Changes to a minibinder against a DinB-like domain-containing protein

The target was a DinB-like domain-containing protein from the Terrabacteria group, possibly one domain of a longer chain. Its site was largely helical, with many leucines set among charged residues. The binder was a 65-residue, three-helix minibinder. All structures and effects on binding described here were computed, not measured.

Target sequence: MELLGHLVDAEIVMSGRYRWTVSQDQPPLLGYDQDQWVARLRHNDDQPGELLAVFTALRAANLLLWQRTSADDRERVAMHAERGPESYGLMFRMLAGHDRFHLDQMLTTLRELRAAR

Starting binder sequence: SNEYIIKLPNVVVLLAILLESKDEKLREIGEEFADEIMDVKKNVKDEDEMYKRYYELFEKYKKYV

In silico complex, binder last:
Amino acid sequence: MELLGHLVDAEIVMSGRYRWTVSQDQPPLLGYDQDQWVARLRHNDDQPGELLAVFTALRAANLLLWQRTSADDRERVAMHAERGPESYGLMFRMLAGHDRFHLDQMLTTLRELRAAR
Amino acid sequence: SNEYIIKLPNVVVLLAILLESKDEKLREIGEEFADEIMDVKKNVKDEDEMYKRYYELFEKYKKYV
């Protein structure tokens, strides 16, 4: 449940970042404490099917936005305090890389659990 | 293309739900899903085809949730 909750939280945060970056001139990128969000938002109290539904709806909304934005929109930047400017296009692609990381992590964990049996 | 990579999170979320289920039957189904994902990753060289195959597996397994 912690991984599922983290994925929902990441999608929520990125939903805001996409929209601010497309609609404002060089907005700040607000950071968030992923571990505190998992701990404090109590995702383990939610049903997995409800989290999947929320995630699916958020991703659909973000894909609709991606599909309607132009190449120029995708070059718009937001300002990270430490990393500097990050484009909307880069943010979207980095989330895909984040998704690959989590899939690989889950598969590695499963292999390790099986080997310990 | 990137058409299917943007759907990868649905695969990740569904796999997490099944593998972490309190229901032993659903956990077993989750392991089957994971095994099919690993087989695709091992045997499919083209990344676009790999992500397409992942999404097909998502469609196959989403009925359990």

Initially, the binder's first helix lay along target L4, L7, L52, F55, R59 and D99, while its second met target L103, L107, L110 and R114. Each candidate was made from, and compared with, the best design so far, called the parent.

I37M was predicted to make the binder less potent at binding the target. Binder I37, in the second helix, had rested against target L103 and L107, whereas the methionine variant could not be placed reliably. A flexible, unbranched chain may have fitted these leucines less well.

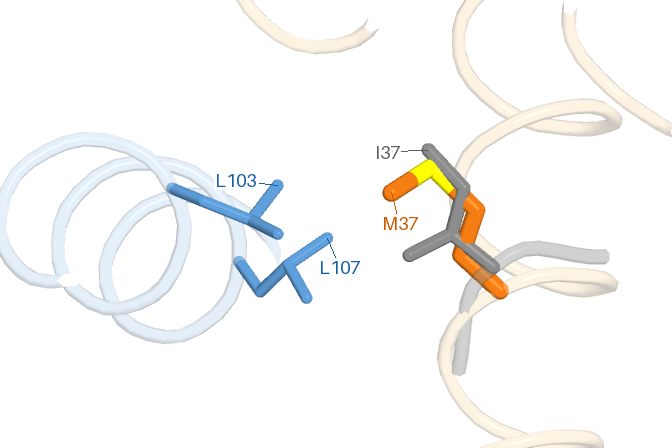
I37M beside target L103 and L107, with the old side chain gray, the new one orange and target residues blue. Each close-up shows one of several predicted models, with close polar atoms joined by dashes; the discussion ignores those that don't recur across predictions.

Introducing V12S greatly raised predicted binding. In the first helix, valine had contacted target L7 and L103, which the smaller serine only grazed. Binder F58 gained contact with target L52, while binder I6 lost its backbone hydrogen bond to target R59. The helix may have resettled, but the contacts did not explain so large a gain. This candidate became the parent.

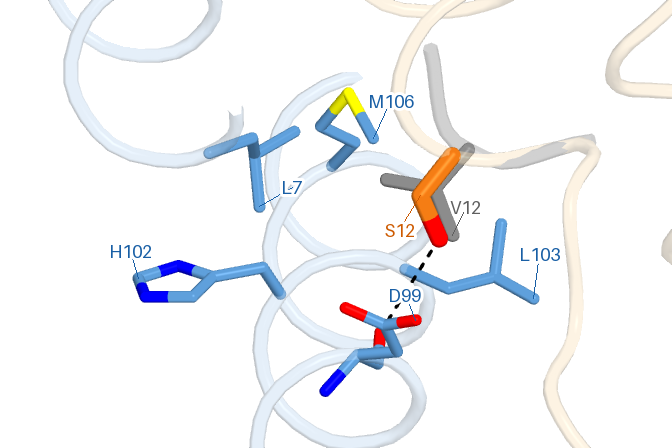
V12S among target L7, D99, H102, L103 and M106.

I6V/D35P was modelled as strongly destabilizing for binding. Binder I6 had contacted target F92, and binder D35 had formed a salt bridge with target R114; the variant had no dependable bound position. Proline removed that charge and probably disturbed the second helix, although its effect could not be separated from that of I6V.

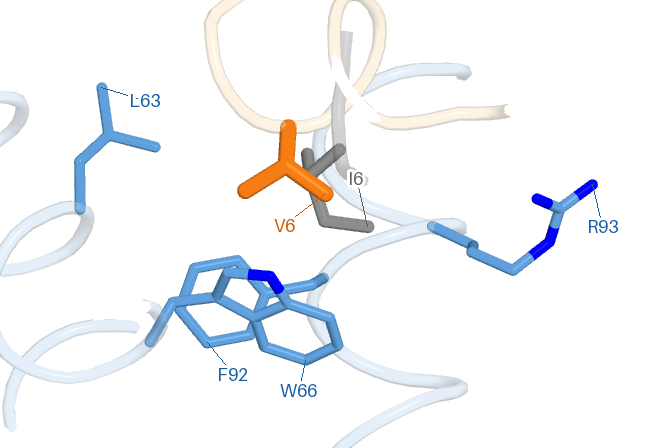
I6V near target L63, W66, F92 and R93.

The L8Q/N10G variant was predicted to gain affinity. Binder L8 had only brushed the target, whereas Q8 hydrogen-bonded to target D99 and made a backbone hydrogen bond with target R59. Binder position 10 stayed in faint contact with target F55 and R59. An amide plausibly suited this charged patch, but neither change was made alone. Both joined V12S in the parent.

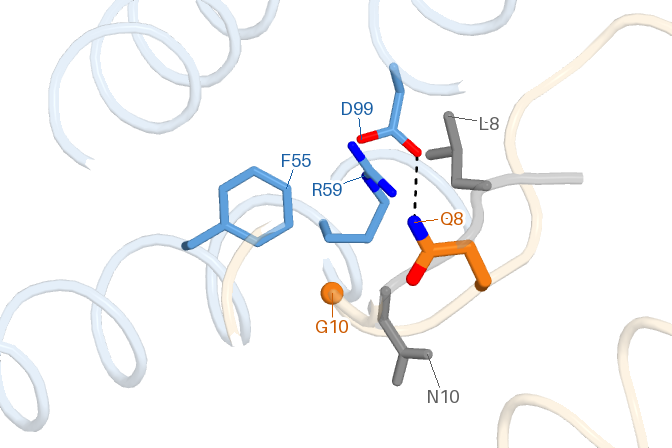
L8Q/N10G near target F55, R59 and D99, with the old binder laid onto the new pose.

If tested, I6Y/E31P/M38F would be expected to fall far behind the parent. Binder Y6 met target L63 and W66 instead of R59, A96 and D99. In the second helix, P31 gave up the salt bridge to target R114, and F38 lost methionine's packing against target L107 and R111. Any of these losses, or helix strain from proline, could have contributed.

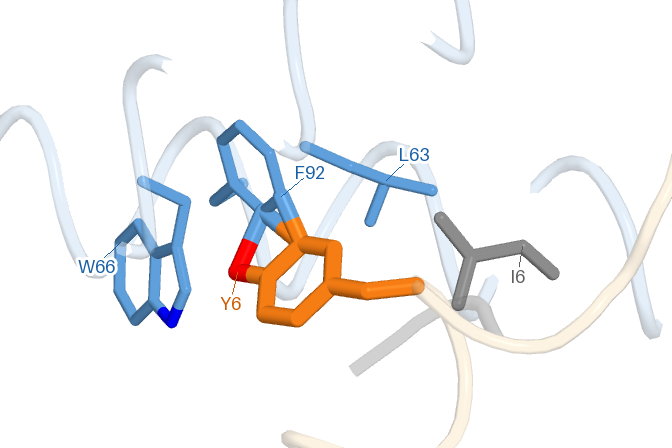
I6Y near target L63, W66 and F92, with the old binder laid onto the new pose.

Q8L/P9G/S12V rendered the modelled binding less potent. The hydrogen bonds from binder Q8 and S12 to target D99 disappeared, although G9 supplied one through its backbone. Binder L8 lay against target D99 and R100, and V12 nestled among target residues including L7, L103 and M106. These new contacts apparently did not offset the losses.

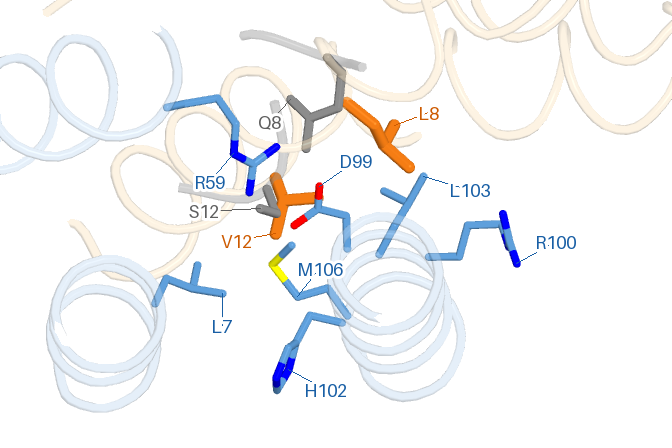
S12V and Q8L among target L7, R59, D99, R100, L103 and M106.

Introducing Q8L/V13F lowered predicted binding. Binder L8 kept the backbone hydrogen bond with target R59 but had no polar side chain to offer target D99. Binder F13 retained valine's contacts with target L4, L7, L52 and F55 and also reached target V8 and L51. Broader hydrophobic contact thus brought no net benefit in this pairing.

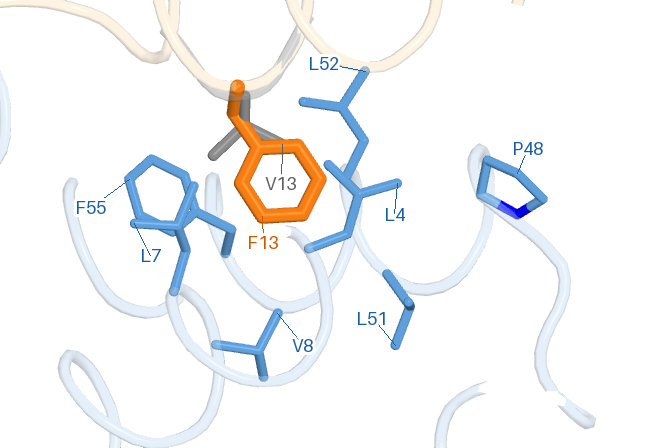
V13F among target L4, L7, V8, L51, L52 and F55.

The computed verdict on Q8L/P9G was a large destabilization of binding. Binder Q8's hydrogen bonds were lost, and both new residues merely skimmed the target. This candidate differed from Q8L/P9G/S12V only in keeping serine at position 12, so its steeper decline suggested that valine's packing helped in this background.

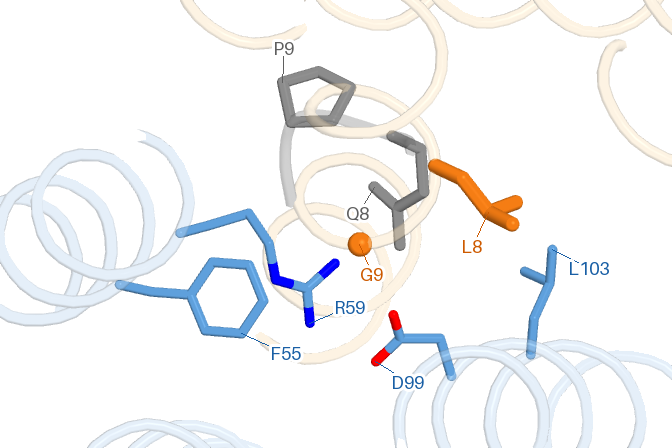
Q8L/P9G near target F55, R59, D99 and L103.

The Y4S/I6F/A16Y variant was predicted to keep roughly the parent's affinity. In the first helix, S4 lost tyrosine's contact with target R93, while F6 lay against target L63, F92 and A96. Binder Y16 hydrogen-bonded to the backbone of target M1 and reached target L3 and L4. Gains and losses may have cancelled, and the parent was retained.

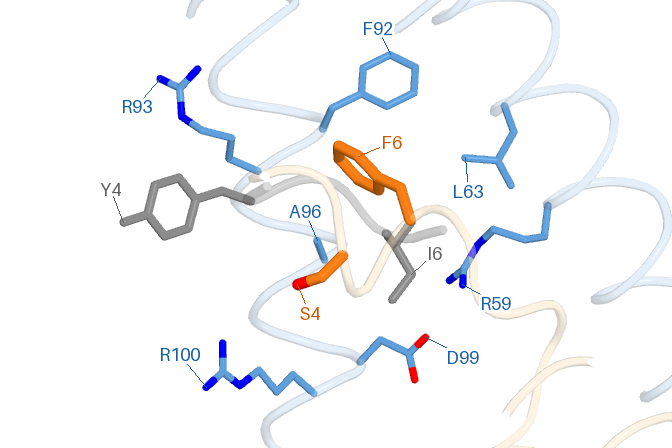
I6F and Y4S near target L63, F92, R93 and A96.

In a test, P9G alone would be expected to come out about level with the parent. Glycine, like proline, made only glancing contact with target F55 and R59. Binder I6 gained a backbone hydrogen bond to target R59, while binder I5 lost target W66 and F92. The change was not kept, but it implicated Q8L in the decline of Q8L/P9G.

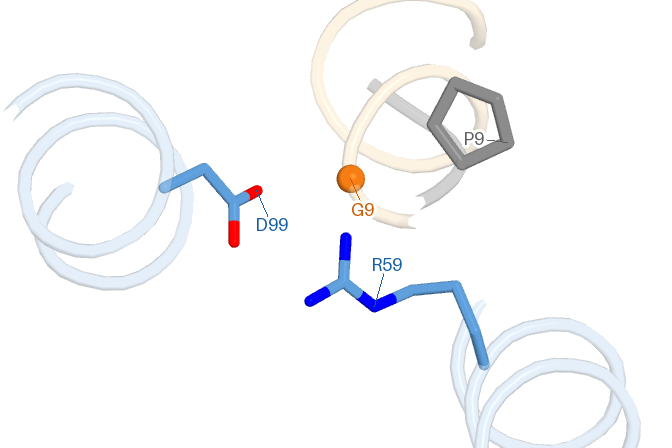
P9G near target R59 and D99, with the old binder laid onto the new pose.

N2T/Q8M left the modelled binding about equally potent. In the binder's opening loop, T2 traded hydrogen bonds with target W66 and R74 for packing against that tryptophan. Binder M8 kept the backbone hydrogen bond with target R59 but not the bond to target D99. Losing the latter was therefore unlikely to explain fully the leucine results. The parent was unchanged.

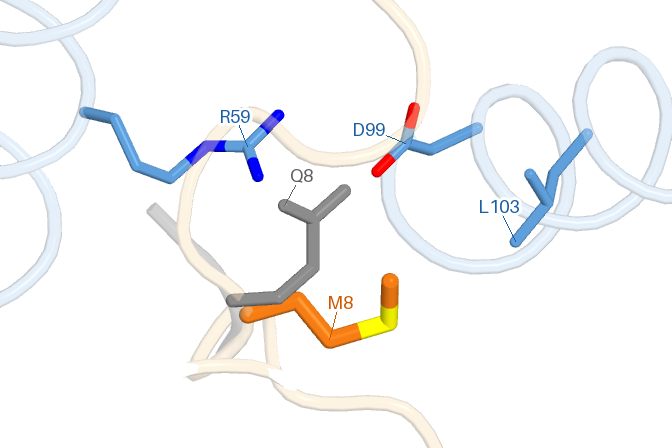
Q8M near target R59, D99 and L103.

Introducing I6L/P9K/L14R sharply lowered predicted binding. Binder L6 contacted target L63 instead of R59, A96 and D99, binder K9 grazed target R59, and binder R14 lay against target L52. Binder Q8 also lost its backbone hydrogen bond. Positive charges beside an arginine and a leucine may have been unfavorable, though no single change could be blamed.

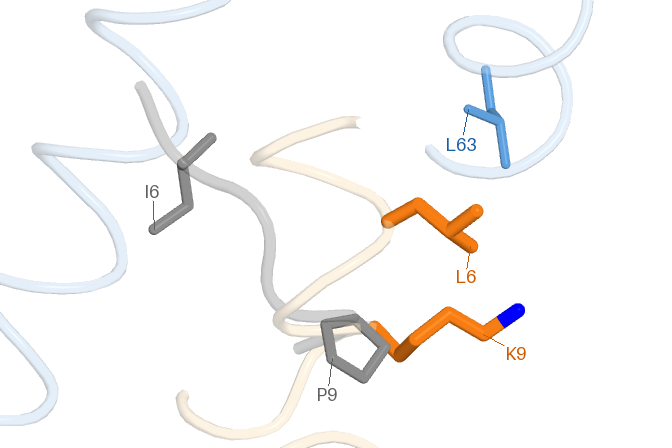
I6L and P9K with target L63, the old binder laid onto the new pose.

E31I was computed to be destabilizing for binding. Isoleucine preserved this second-helix position's contact with target L110 but could not form glutamate's salt bridge to target R114. Binder V65 also lost contact with target L52. As a lone change, it suggested that the charge pair contributed something hydrophobic contact could not replace.

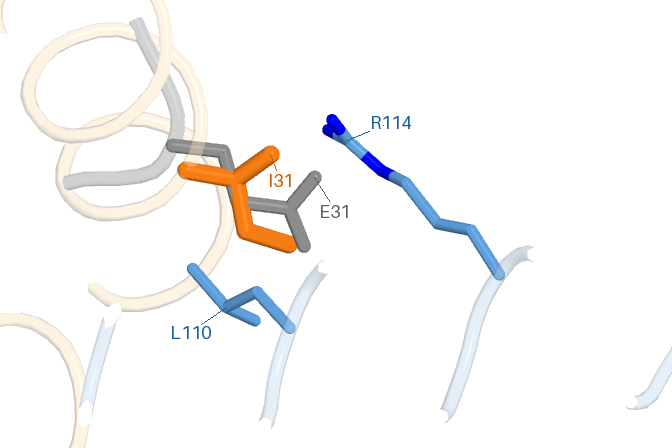
E31I beside target L110 and R114.

The E20H/I37Y variant was expected to have about the same affinity as the parent. Binder H20 settled against target M1 and M106, where glutamate had only brushed the start of the target chain. Binder Y37 kept target L103 and added L107, but binder M38 and K41 lost contact with target R111 and L107, respectively. Packing seemed merely redistributed, and neither change was kept.

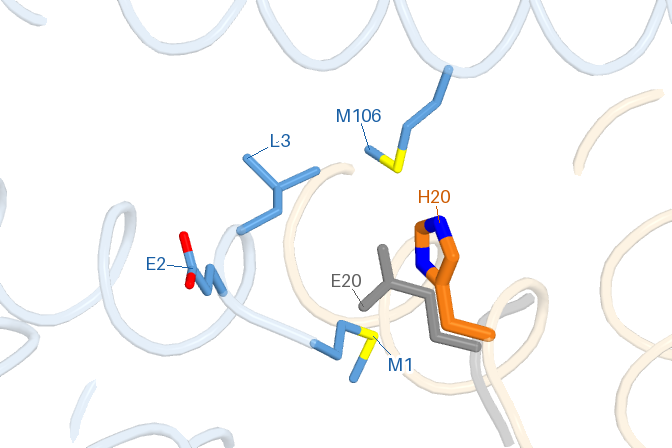
E20H near target M1, E2, L3 and M106.

If tested, Y4E/K7V/I37L would be expected to trail the parent by a wide margin. Binder E4 lost contact with target R93, binder V7 engaged target R59, L63 and A96, and binder L37 met target L107 instead of L103. Binder I6 and Q8 both lost interactions with target D99, suggesting an unfavorable shift of the first helix that could not be traced to one change.

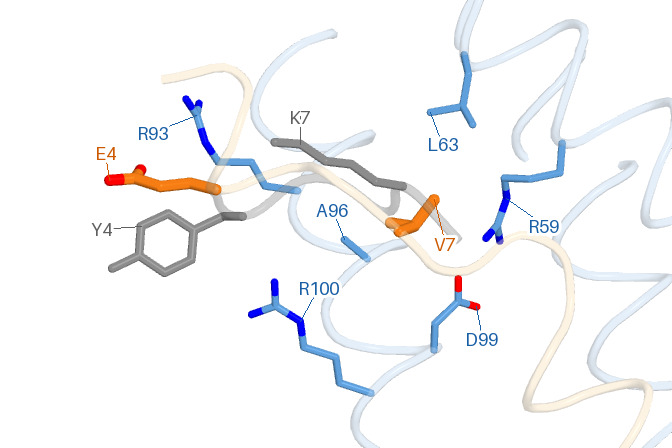
Y4E and K7V near target R59, L63, R93, A96 and D99.

P9G/G10N/S12V was predicted to make binding more potent. Binder G9 made a backbone hydrogen bond to target D99, replacing the bond from S12, while V12 packed against target D99, L103 and M106. Binder N10 made only light contact, and I6 regained its backbone bond to target R59. Unlike proline, glycine has a backbone NH, which may have satisfied the aspartate while valine supplied packing. All three changes were carried forward.

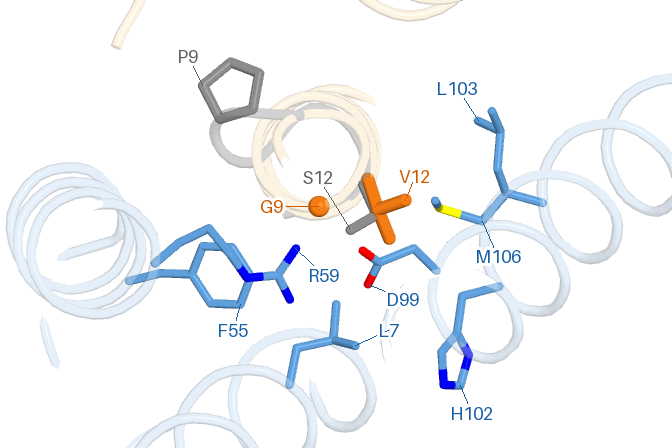
S12V and P9G among target L7, F55, R59, D99, L103 and M106.

Introducing I37K lowered predicted binding relative to this new parent. Lysine still contacted target L103, but binder Q8 and V12 both lost their packing against that leucine. A charged group may have unsettled the hydrophobic patch shared by the binder's first two helices. The change was not kept.

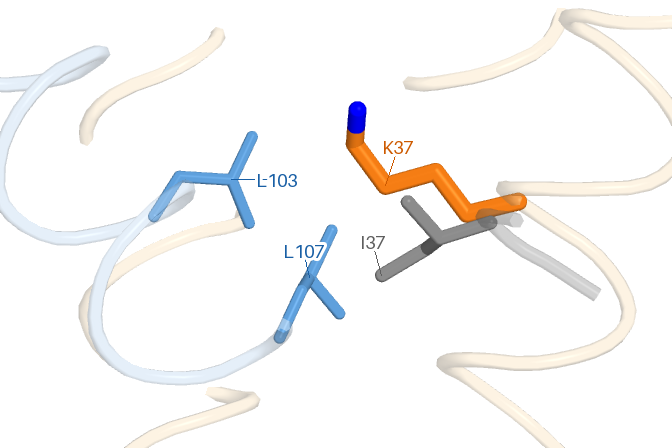
I37K beside target L103 and L107.

The best design overall was the one produced by P9G/G10N/S12V: SNEYIIKQGNVVVLLAILLESKDEKLREIGEEFADEIMDVKKNVKDEDEMYKRYYELFEKYKKYV

Its predicted binding was far better than that of the starting design, and its interface was modelled with confidence. Because positions 10 and 12 had reverted, it differed from the start only by L8Q/P9G.

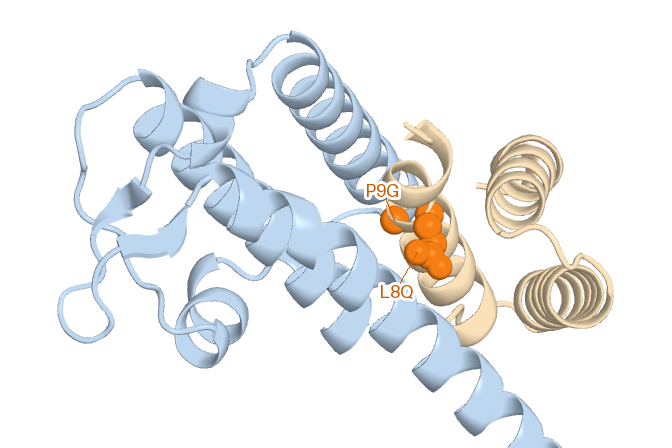
The final complex, with the target pale blue, the binder pale orange and side chains that differ from the start as orange spheres.

The predictions favored glutamine at binder position 8 and glycine at 9, facing the charged patch around target D99. Position 12 depended on its neighbors: serine was preferred in the starting sequence, but valine appeared better beside G9, whose backbone bond to target D99 was seen only with V12. Hydrophobic side chains carried much of the remaining interface, with binder I6 against target L63 and F92, binder V13 and I17 around target L52, and binder I37 and M38 against target L103 and L107. Acidic binder E31 and D35 paired with target R114, and basic binder K41 with target D104.

The predictions disfavored leucine at binder position 8 beside G9, methionine or lysine at 37, and isoleucine in place of the acid at 31. Candidates with proline in the second helix, or added positive charges at 9 and 14, also fared badly, although these always came with other changes. Larger aromatic side chains gave no net predicted gain in any combination tried.